The target is an Fe-S cluster assembly protein of the SUF system NifU family from Rhodospirillales, a kind of protein that helps build iron-sulfur clusters; the sequence may be one domain of it.

Target sequence: MSETADLYQAIIMDRTKNPRHAGKPPHFNREGHGDNPMCGDRIHVYVADDGTQVHHESRGCAIMIASAELMADAVAGLTADAIAERRKAFEAMVTTGTTNPTLGDLNALSGVSEYRSRIRCATLPWSALTAALEGAK

The binder is a 69-residue minibinder, and it starts as:

Starting binder: RSVRERFRRMLERYYREVERDPRLYGEKLDLLYRFVHDYRKRVSFSDYYWLQLEVDRFIEDFMRKYLGQ

In silico complex, binder last:
């Protein structure tokens, strides 16, 4: 097992065990949700528009929770258009397994590409965030 | 009783229940996640990792047996 794969796995486990963005925040402007019954994943996303601060309440697999955690870091301070571009890059990375230097710690999820059923676990938080940003009810 | 022993007993029961009635899969998976969530701050990193691997295995076994994956 490569040292890079070990580092990626450690990042995933740390974020799921010690989340930094979990919980309903006291102030938020937008919210969205998603679920994936196949992996048993459920997520609710909260967005405070000032600085694009994201929180989540999630229950499910480590991949989904780590994705939500890393997403919250990755979108902080970005405009909706920049978030959409980052989502596209992220989805390409988890689908192909090809890392992208612009994604930073999100690349820890590149191994997901080897498990087609798990790609939805990785992308679900981004779908919930997009729903929140578009004002979907 | 250790967290791994508690979880293993629960897993063994849920494996059998899902084998007898695969419609229970979603319910039992939710119960496994609830356990892991409730205990995440109360267990070592090593035990937490083990719990997550066992849930992953439960999912993979179900998909392989019932969904052809």
């Amino acid at each position: 097992m490569s040292e890079t794969a070990d580092l990626y796995q450690a990042i995933i486990m740390d974020r799921t065990k010690n989340p930094r963005h979990a919980g309903k925040p006291p102030h938020f402007n937008r919210e969205g949700h998603g679920d994936n019954p196949m992996c048993g994943d459920r997520i609710h996303v909260y967005v405070a528009d000032d600085g694009t601060q994201v929180h989540h309440e999630s229950r499910g697999c480590a991949i989904m929770i780590a994705s939500a955690e890393l997403m919250a870091d990755a979108v902080a301070g970005l405009t909706a258009d920049a978030i959409a571009e980052r989502r596209k890059a992220f989805e390409a990375m988890v689908t192909t397994g090809t890392t992208n230097p612009t994604l930073g710690d999100l690349n820890a999820l590149s191994g997901v590409s080897e498990y087609r059923s798990r790609i939805r676990c990785a992308t679900l938080p981004w779908s919930a965030l997009t729903a929140a940003l578009e004002g979907a009810k | 009783r250790s967290v791994r022993e508690r979880f293993r007993r629960m897993l063994e029961r849920y494996y059998r229940e899902v084998e007898r009635d695969p419609r229970l899969y979603g319910e039992k998976l939710d119960l496994l996640y609830r356990f892991v969530h409730d205990y995440r701050k109360r267990v070592s990193f090593s035990d937490y990792y083990w719990l997550q691997l066992e849930v992953d295995r439960f999912i993979e076994d179900f998909m392989r047996k019932y969904l052809g994956q």

The site on the target is a mixed surface. Its N-terminal stretch (M1 to Y8) and the M13 to K17 helix supply greasy patches and a lysine. The segment from P37 to R42 brings M38, C39, G40 and a charged end, R59 to A62 lies alongside, and R118 adds another positive charge. The binder covers this with two helices, residues 25 to 40 and 45 to 67, joined by a short loop. Every structure and outcome here is computed by a prediction model, not measured, and real binding may differ. Each round applies one or two swaps to the best design so far.

The first round pairs D30R with E60D. On the binder's first interface helix, D30 forms salt bridges with target R42 and R59; on the second, E60 has no steady partner. Introduce D30R and E60D together and what you get is a predicted improvement in binding, so both are carried forward. R30 now sits near target R42, like charge beside like, while D60 forms a salt bridge with target R118, though it also lies close to the acidic E3. The new R118 pairing may outweigh what position 30 gives up, but the two swaps are not separated.

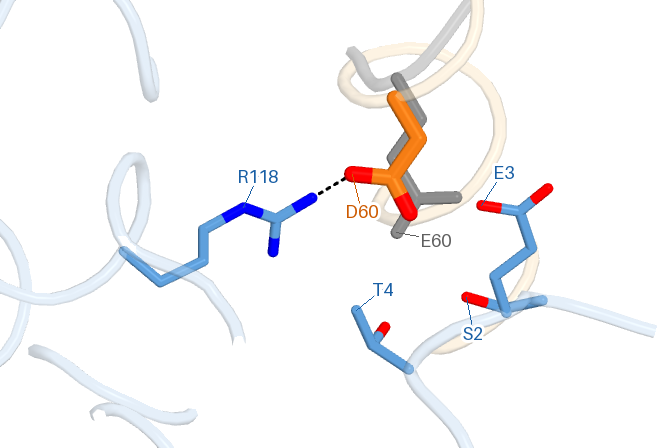
Close-up of E60D, old side chain gray and new one orange, with target residues S2, E3, T4 and R118 in blue. The close-ups each come from a single predicted structure, whose polar contacts are dashed; the discussion ignores those that don't recur across predictions.

Next come Y25M and R40E. Y25 hydrogen-bonds through its side chain to the backbone of target M38, and R40 uses its own backbone to hydrogen-bond target K17. The predicted outcome of Y25M with R40E for engagement of the target is a large loss, and the best design so far stands. The model no longer settles on a reliable placement, so there are no new contacts to read. Methionine cannot replace the tyrosine's side-chain hydrogen bond, which may contribute, but R40E could matter too.

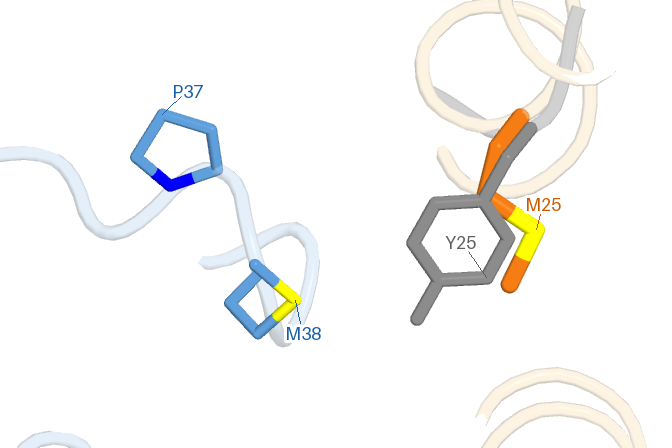
Close-up of Y25M, laid onto the earlier design's pose, with target residues P37 and M38.

The following round tries V43L and L53K. V43, in the loop, hydrogen-bonds target K17 through its backbone; L53 packs against target S2, A5 and Y8. Quick pass on the pair: it seems to hurt binding badly, by prediction, and neither swap is kept. L43 keeps the backbone bond, but K53 finds no steady partner, and neighboring contacts from Q52 and D56 thin out. A likely reason is that a charged lysine suits this largely nonpolar pocket poorly.

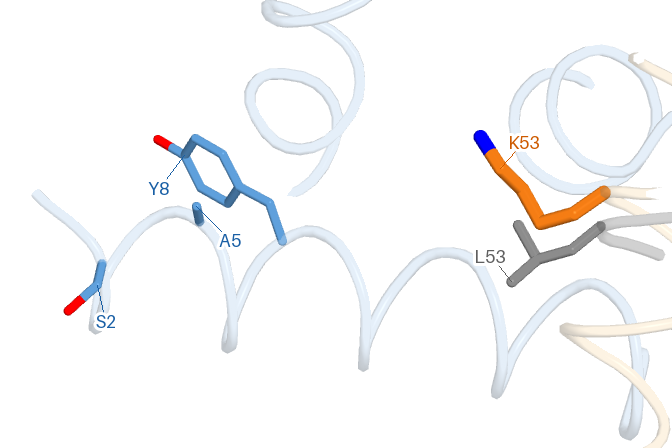
Close-up of L53K, with target residues S2, A5 and Y8.

Y33L and Q52R are tested together. Y33 hydrogen-bonds the backbone of target C39 and C61 and packs on G40, G60 and C61, while Q52 rests on target M13 and A62. The predicted outcome of Y33L plus Q52R is a severe loss of binding to the target, and the design reverts. No trustworthy pose comes back. Leucine has no side-chain hydrogen bond to offer the exposed backbone, a plausible part of the problem, though the added arginine may share the blame.

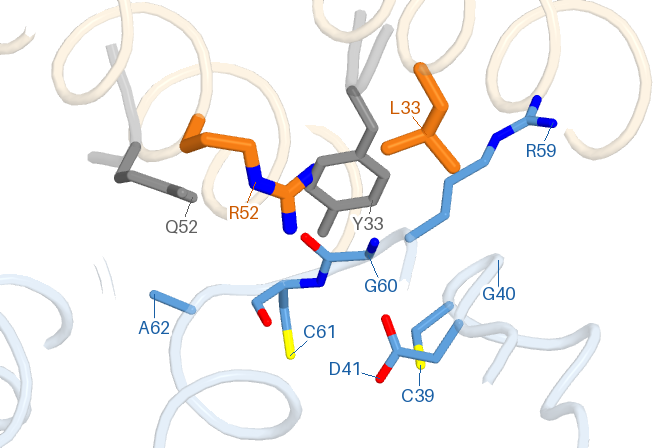
Close-up of Y33L and Q52R, with target residues C39, G40, D41, R59, G60, C61 and A62.

Y33H then goes in alone, replacing the same tyrosine and its backbone hydrogen bonds to C39 and C61. Predicted affinity after Y33H stands far above that of the running best, and H33 is carried forward. The histidine bonds the backbone of target C39 and G60 and still packs on G40, G60 and C61. It is a smaller aromatic ring that keeps polar atoms, which may fit this tight, glycine-lined spot better.

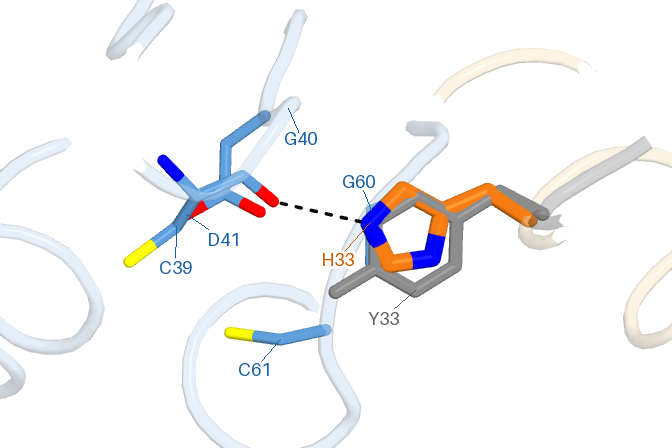
Close-up of Y33H, with target residues C39, G40, D41, G60 and C61.

S44A and D56E form the next round. S44 makes only slight contact with target K17. D56 is busier: it hydrogen-bonds T4 and Y8, packs on Y8, and meets R118 through both a salt bridge and a backbone hydrogen bond. The predicted outcome of S44A with D56E: it destabilizes the complex with the target, so the aspartate and serine stay. A44 touches K17 as lightly as before, while E56 keeps Y8 and the salt bridge but loses T4 and the backbone bond. The longer acid may fit less neatly, though the pair is not separated.

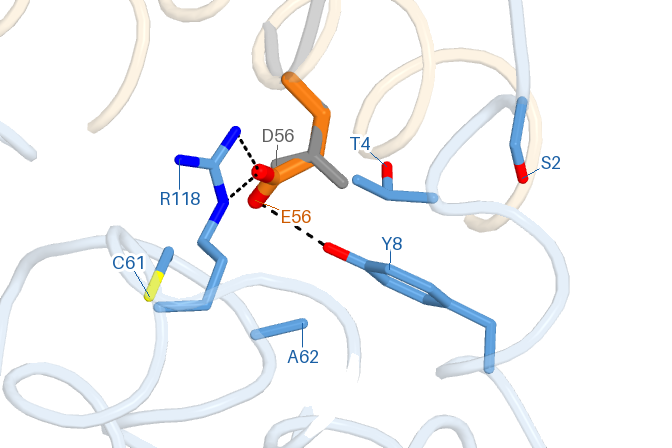
Close-up of D56E, with target residues S2, T4, Y8, C61, A62 and R118.

Q52F and L67M follow. Q52 packs on target M13 and A62, and L67, near the end of the second helix, packs on target M38. Introduce the two swaps and what you get is a predicted decline in binding; neither is retained. F52 and M67 touch exactly the same target residues as their predecessors, so the contacts do not explain the drop.

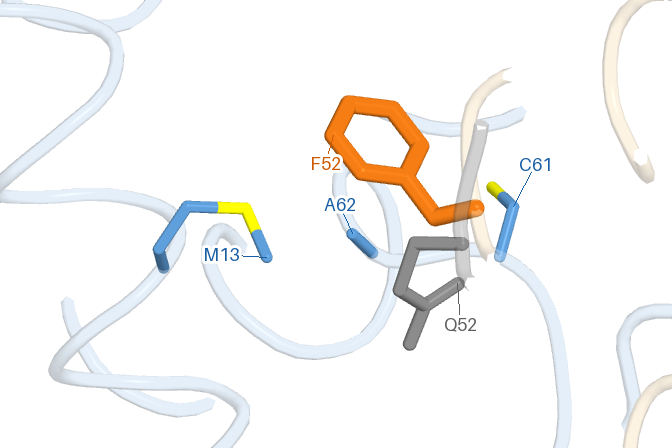
Close-up of Q52F, with target residues M13, C61 and A62.

Now L29F and R64E. L29 packs on target C39 and G40, and R64 forms a salt bridge with target E3. The predicted outcome of L29F and R64E for engagement of the target is a heavy loss, and both are dropped. The binder's placement becomes uncertain. R64E puts a negative charge where a positive one faced E3, and phenylalanine is bulkier than leucine; either could contribute.

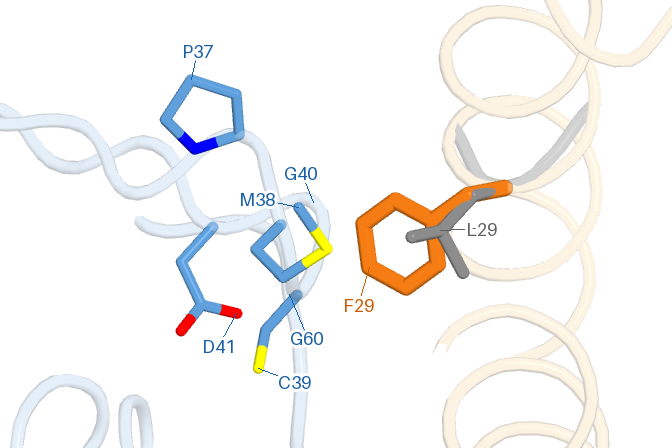
Close-up of L29F, laid onto the earlier design's pose, with target residues P37, M38, C39, G40, D41 and G60.

Y49G is paired with R64K. Y49 packs on target Y8 and M13, and R64 again starts from its salt bridge with E3. Quick pass on the pair: it seems binding-neutral in the model, and the best design so far remains in place. G49 only grazes M13 and K64 has no steady partner. Contacts are lost without a visible cost, which hints that neither is critical, unless the two effects cancel.

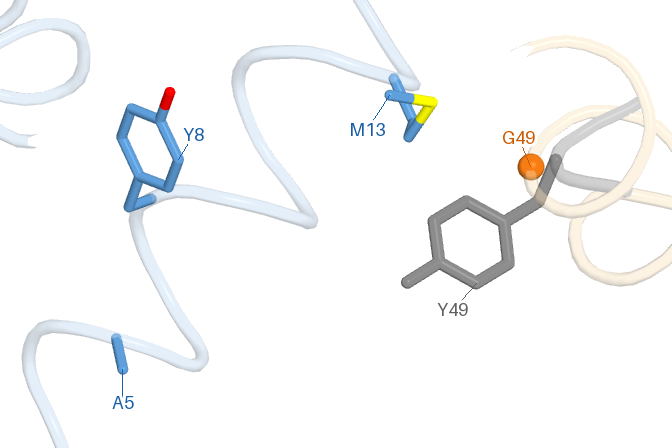
Close-up of Y49G, with target residues A5, Y8 and M13.

R57Q is a single swap. R57 lies across target M1 and S2 at the N-terminus. The predicted outcome of R57Q is no real change in binding to the target, so R57 is kept. Q57 still packs on S2 and gains a hydrogen bond to its backbone, but leaves M1. One modest contact seems to be traded for another.

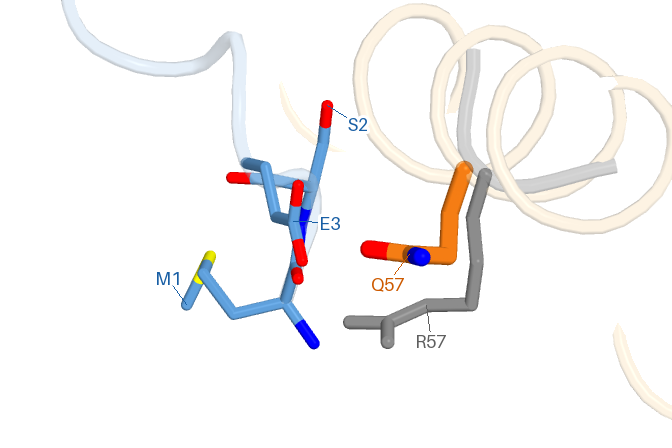
Close-up of R57Q, with target residues M1, S2 and E3.

Y25F and F45P come next. Y25 bonds the backbone of target M38 and packs on that methionine; F45, at the start of the second interface helix, packs on target M13. Predicted affinity after this pair stands far below that of the running best, and both residues revert. Again no dependable pose emerges. F25 keeps the ring but loses the hydroxyl, and proline is a poor fit for most helix positions, so either swap could be responsible.

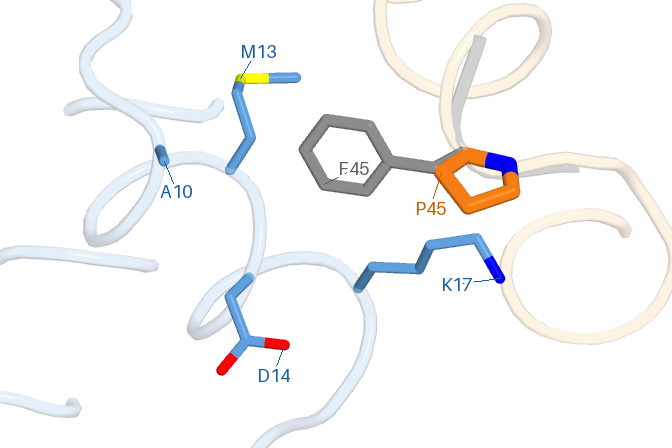
Close-up of F45P, laid onto the earlier design's pose, with target residues A10, M13, D14 and K17.

L29V and M63A trim two greasy side chains. L29 packs on target C39 and G40; M63 packs on target M38 and S117. The predicted outcome of L29V with M63A: it leaves the complex with the target unchanged, and the original pair stays. V29 makes only light contact and A63 none that holds, while R30 now packs on G40. That new contact may offset some of the loss.

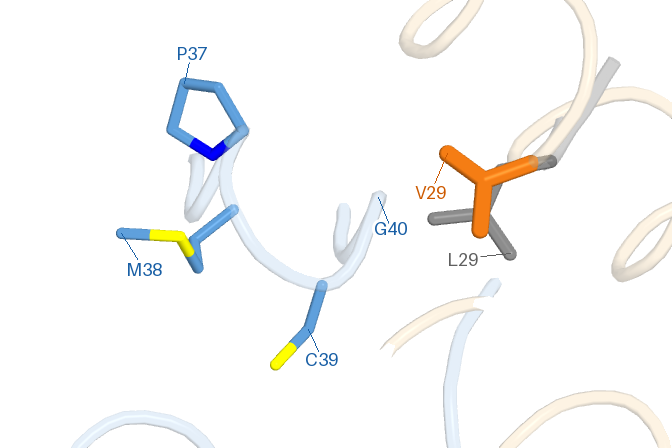
Close-up of L29V, with target residues P37, M38, C39 and G40.

M63T and L67Y revisit the far end of the second helix, where M63 covers M38 and S117 and L67 covers M38. Introduce them together and what you get is a predicted decline in binding, so they are set aside. T63 and Y67 both still reach M38, but S117 is lost, and L53 lets go of A5 and Y8. The larger tyrosine may shift the helix slightly, though the contacts alone cannot prove it.

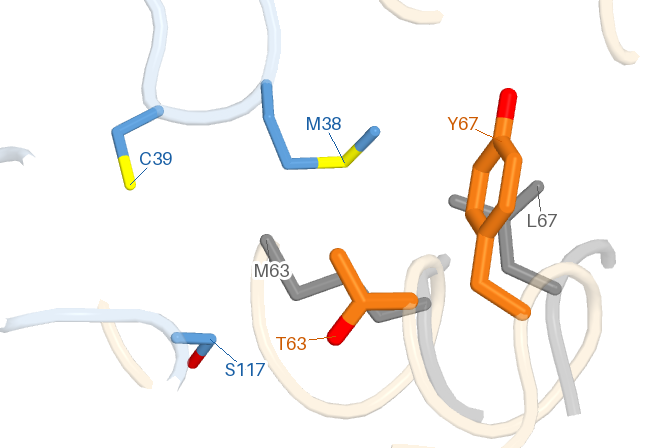
Close-up of M63T and L67Y, with target residues M38, C39 and S117.

F45M and Y48F are made together. F45 packs on target M13. Y48 packs on M13, T16 and K17 and hydrogen-bonds T16, both side chain and backbone. The predicted outcome of F45M with Y48F for engagement of the target is an improvement, and both are carried forward. M45 reaches K17 as well as M13, and F48 keeps all its packing without the hydrogen bonds. Flexible methionine may fit this surface well; the hydroxyl at 48 appears dispensable in this pairing.

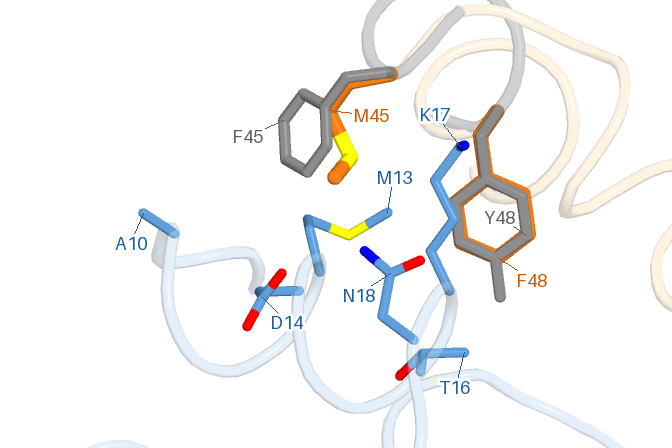
Close-up of F45M and Y48F, with target residues A10, M13, D14, T16, K17 and N18.

R30Y and D56I are next. R30 sits near the like-charged R42 of the target; D56 hydrogen-bonds T4 and Y8, packs on Y8, and bonds R118 through its backbone. Quick pass on R30Y with D56I: it seems to hurt binding severely, by prediction, and the design goes back. Y30 has no steady partner. I56 packs on Y8 and R118 and keeps the backbone bond, but its nonpolar side chain cannot hydrogen-bond T4 or Y8, a likely contributor.

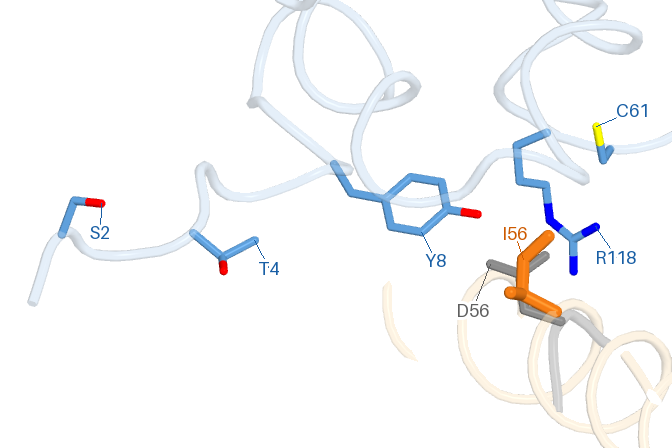
Close-up of D56I, with target residues S2, T4, Y8, C61 and R118.

Y25L and F62Q are paired in another round. Y25 holds the backbone and side chain of target M38, and F62 makes only slight contact with M38. The predicted outcome of Y25L plus F62Q is a drastic loss of binding to the target, and neither is adopted. The pose is no longer reliable. Leucine is greasy enough to pack but has no hydroxyl for the backbone, which may matter here, with F62Q as a second suspect.

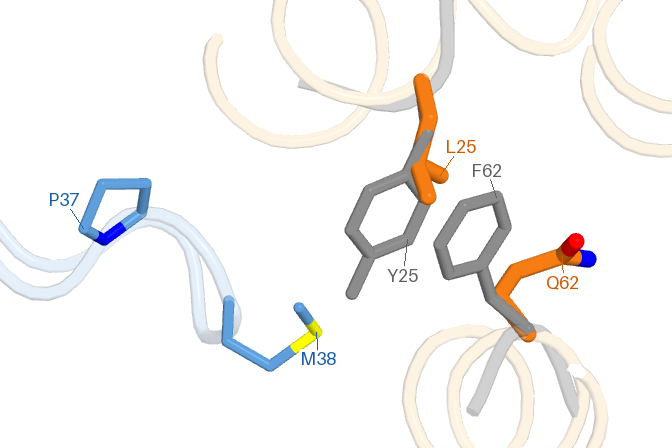
Close-up of Y25L and F62Q, laid onto the earlier design's pose, with target residues P37 and M38.

The best design overall is therefore the one carrying D30R, E60D, Y33H, F45M and Y48F, predicted to bind far better than the start.

Final binder: RSVRERFRRMLERYYREVERDPRLYGEKLRLLHRFVHDYRKRVSMSDFYWLQLEVDRFIDDFMRKYLGQ

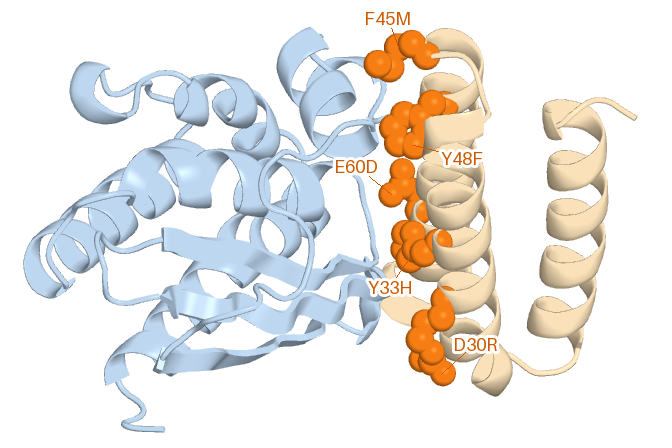
The whole final complex, target pale blue and binder pale orange, with the side chains that differ from the start shown as orange spheres.

What the predictions favor for this target is a binder that satisfies its exposed backbone and fills its greasy patches without crowding. Position 33 gives the clearest lesson: a histidine that bonds the C39 and G60 backbone beats tyrosine there. At 25, keep tyrosine against M38; methionine, phenylalanine and leucine all coincide with large losses, though always alongside another swap. At 56, aspartate looks best placed among T4, Y8 and R118, with glutamate and isoleucine both faring worse in pairs, and an acid at 60 can also reach R118. Keep 53 greasy against A5 and Y8, and give M13 and K17 a methionine at 45 and an aromatic at 48. Position 52 is safest as glutamine. Positions 49, 57 and 64 look more tolerant, as do trims at 29 and 63, but avoid an acid at 64 facing E3, a lysine at 53 and a proline at 45. Apart from Y33H and R57Q, these lessons come from paired swaps, so each deserves a test on its own.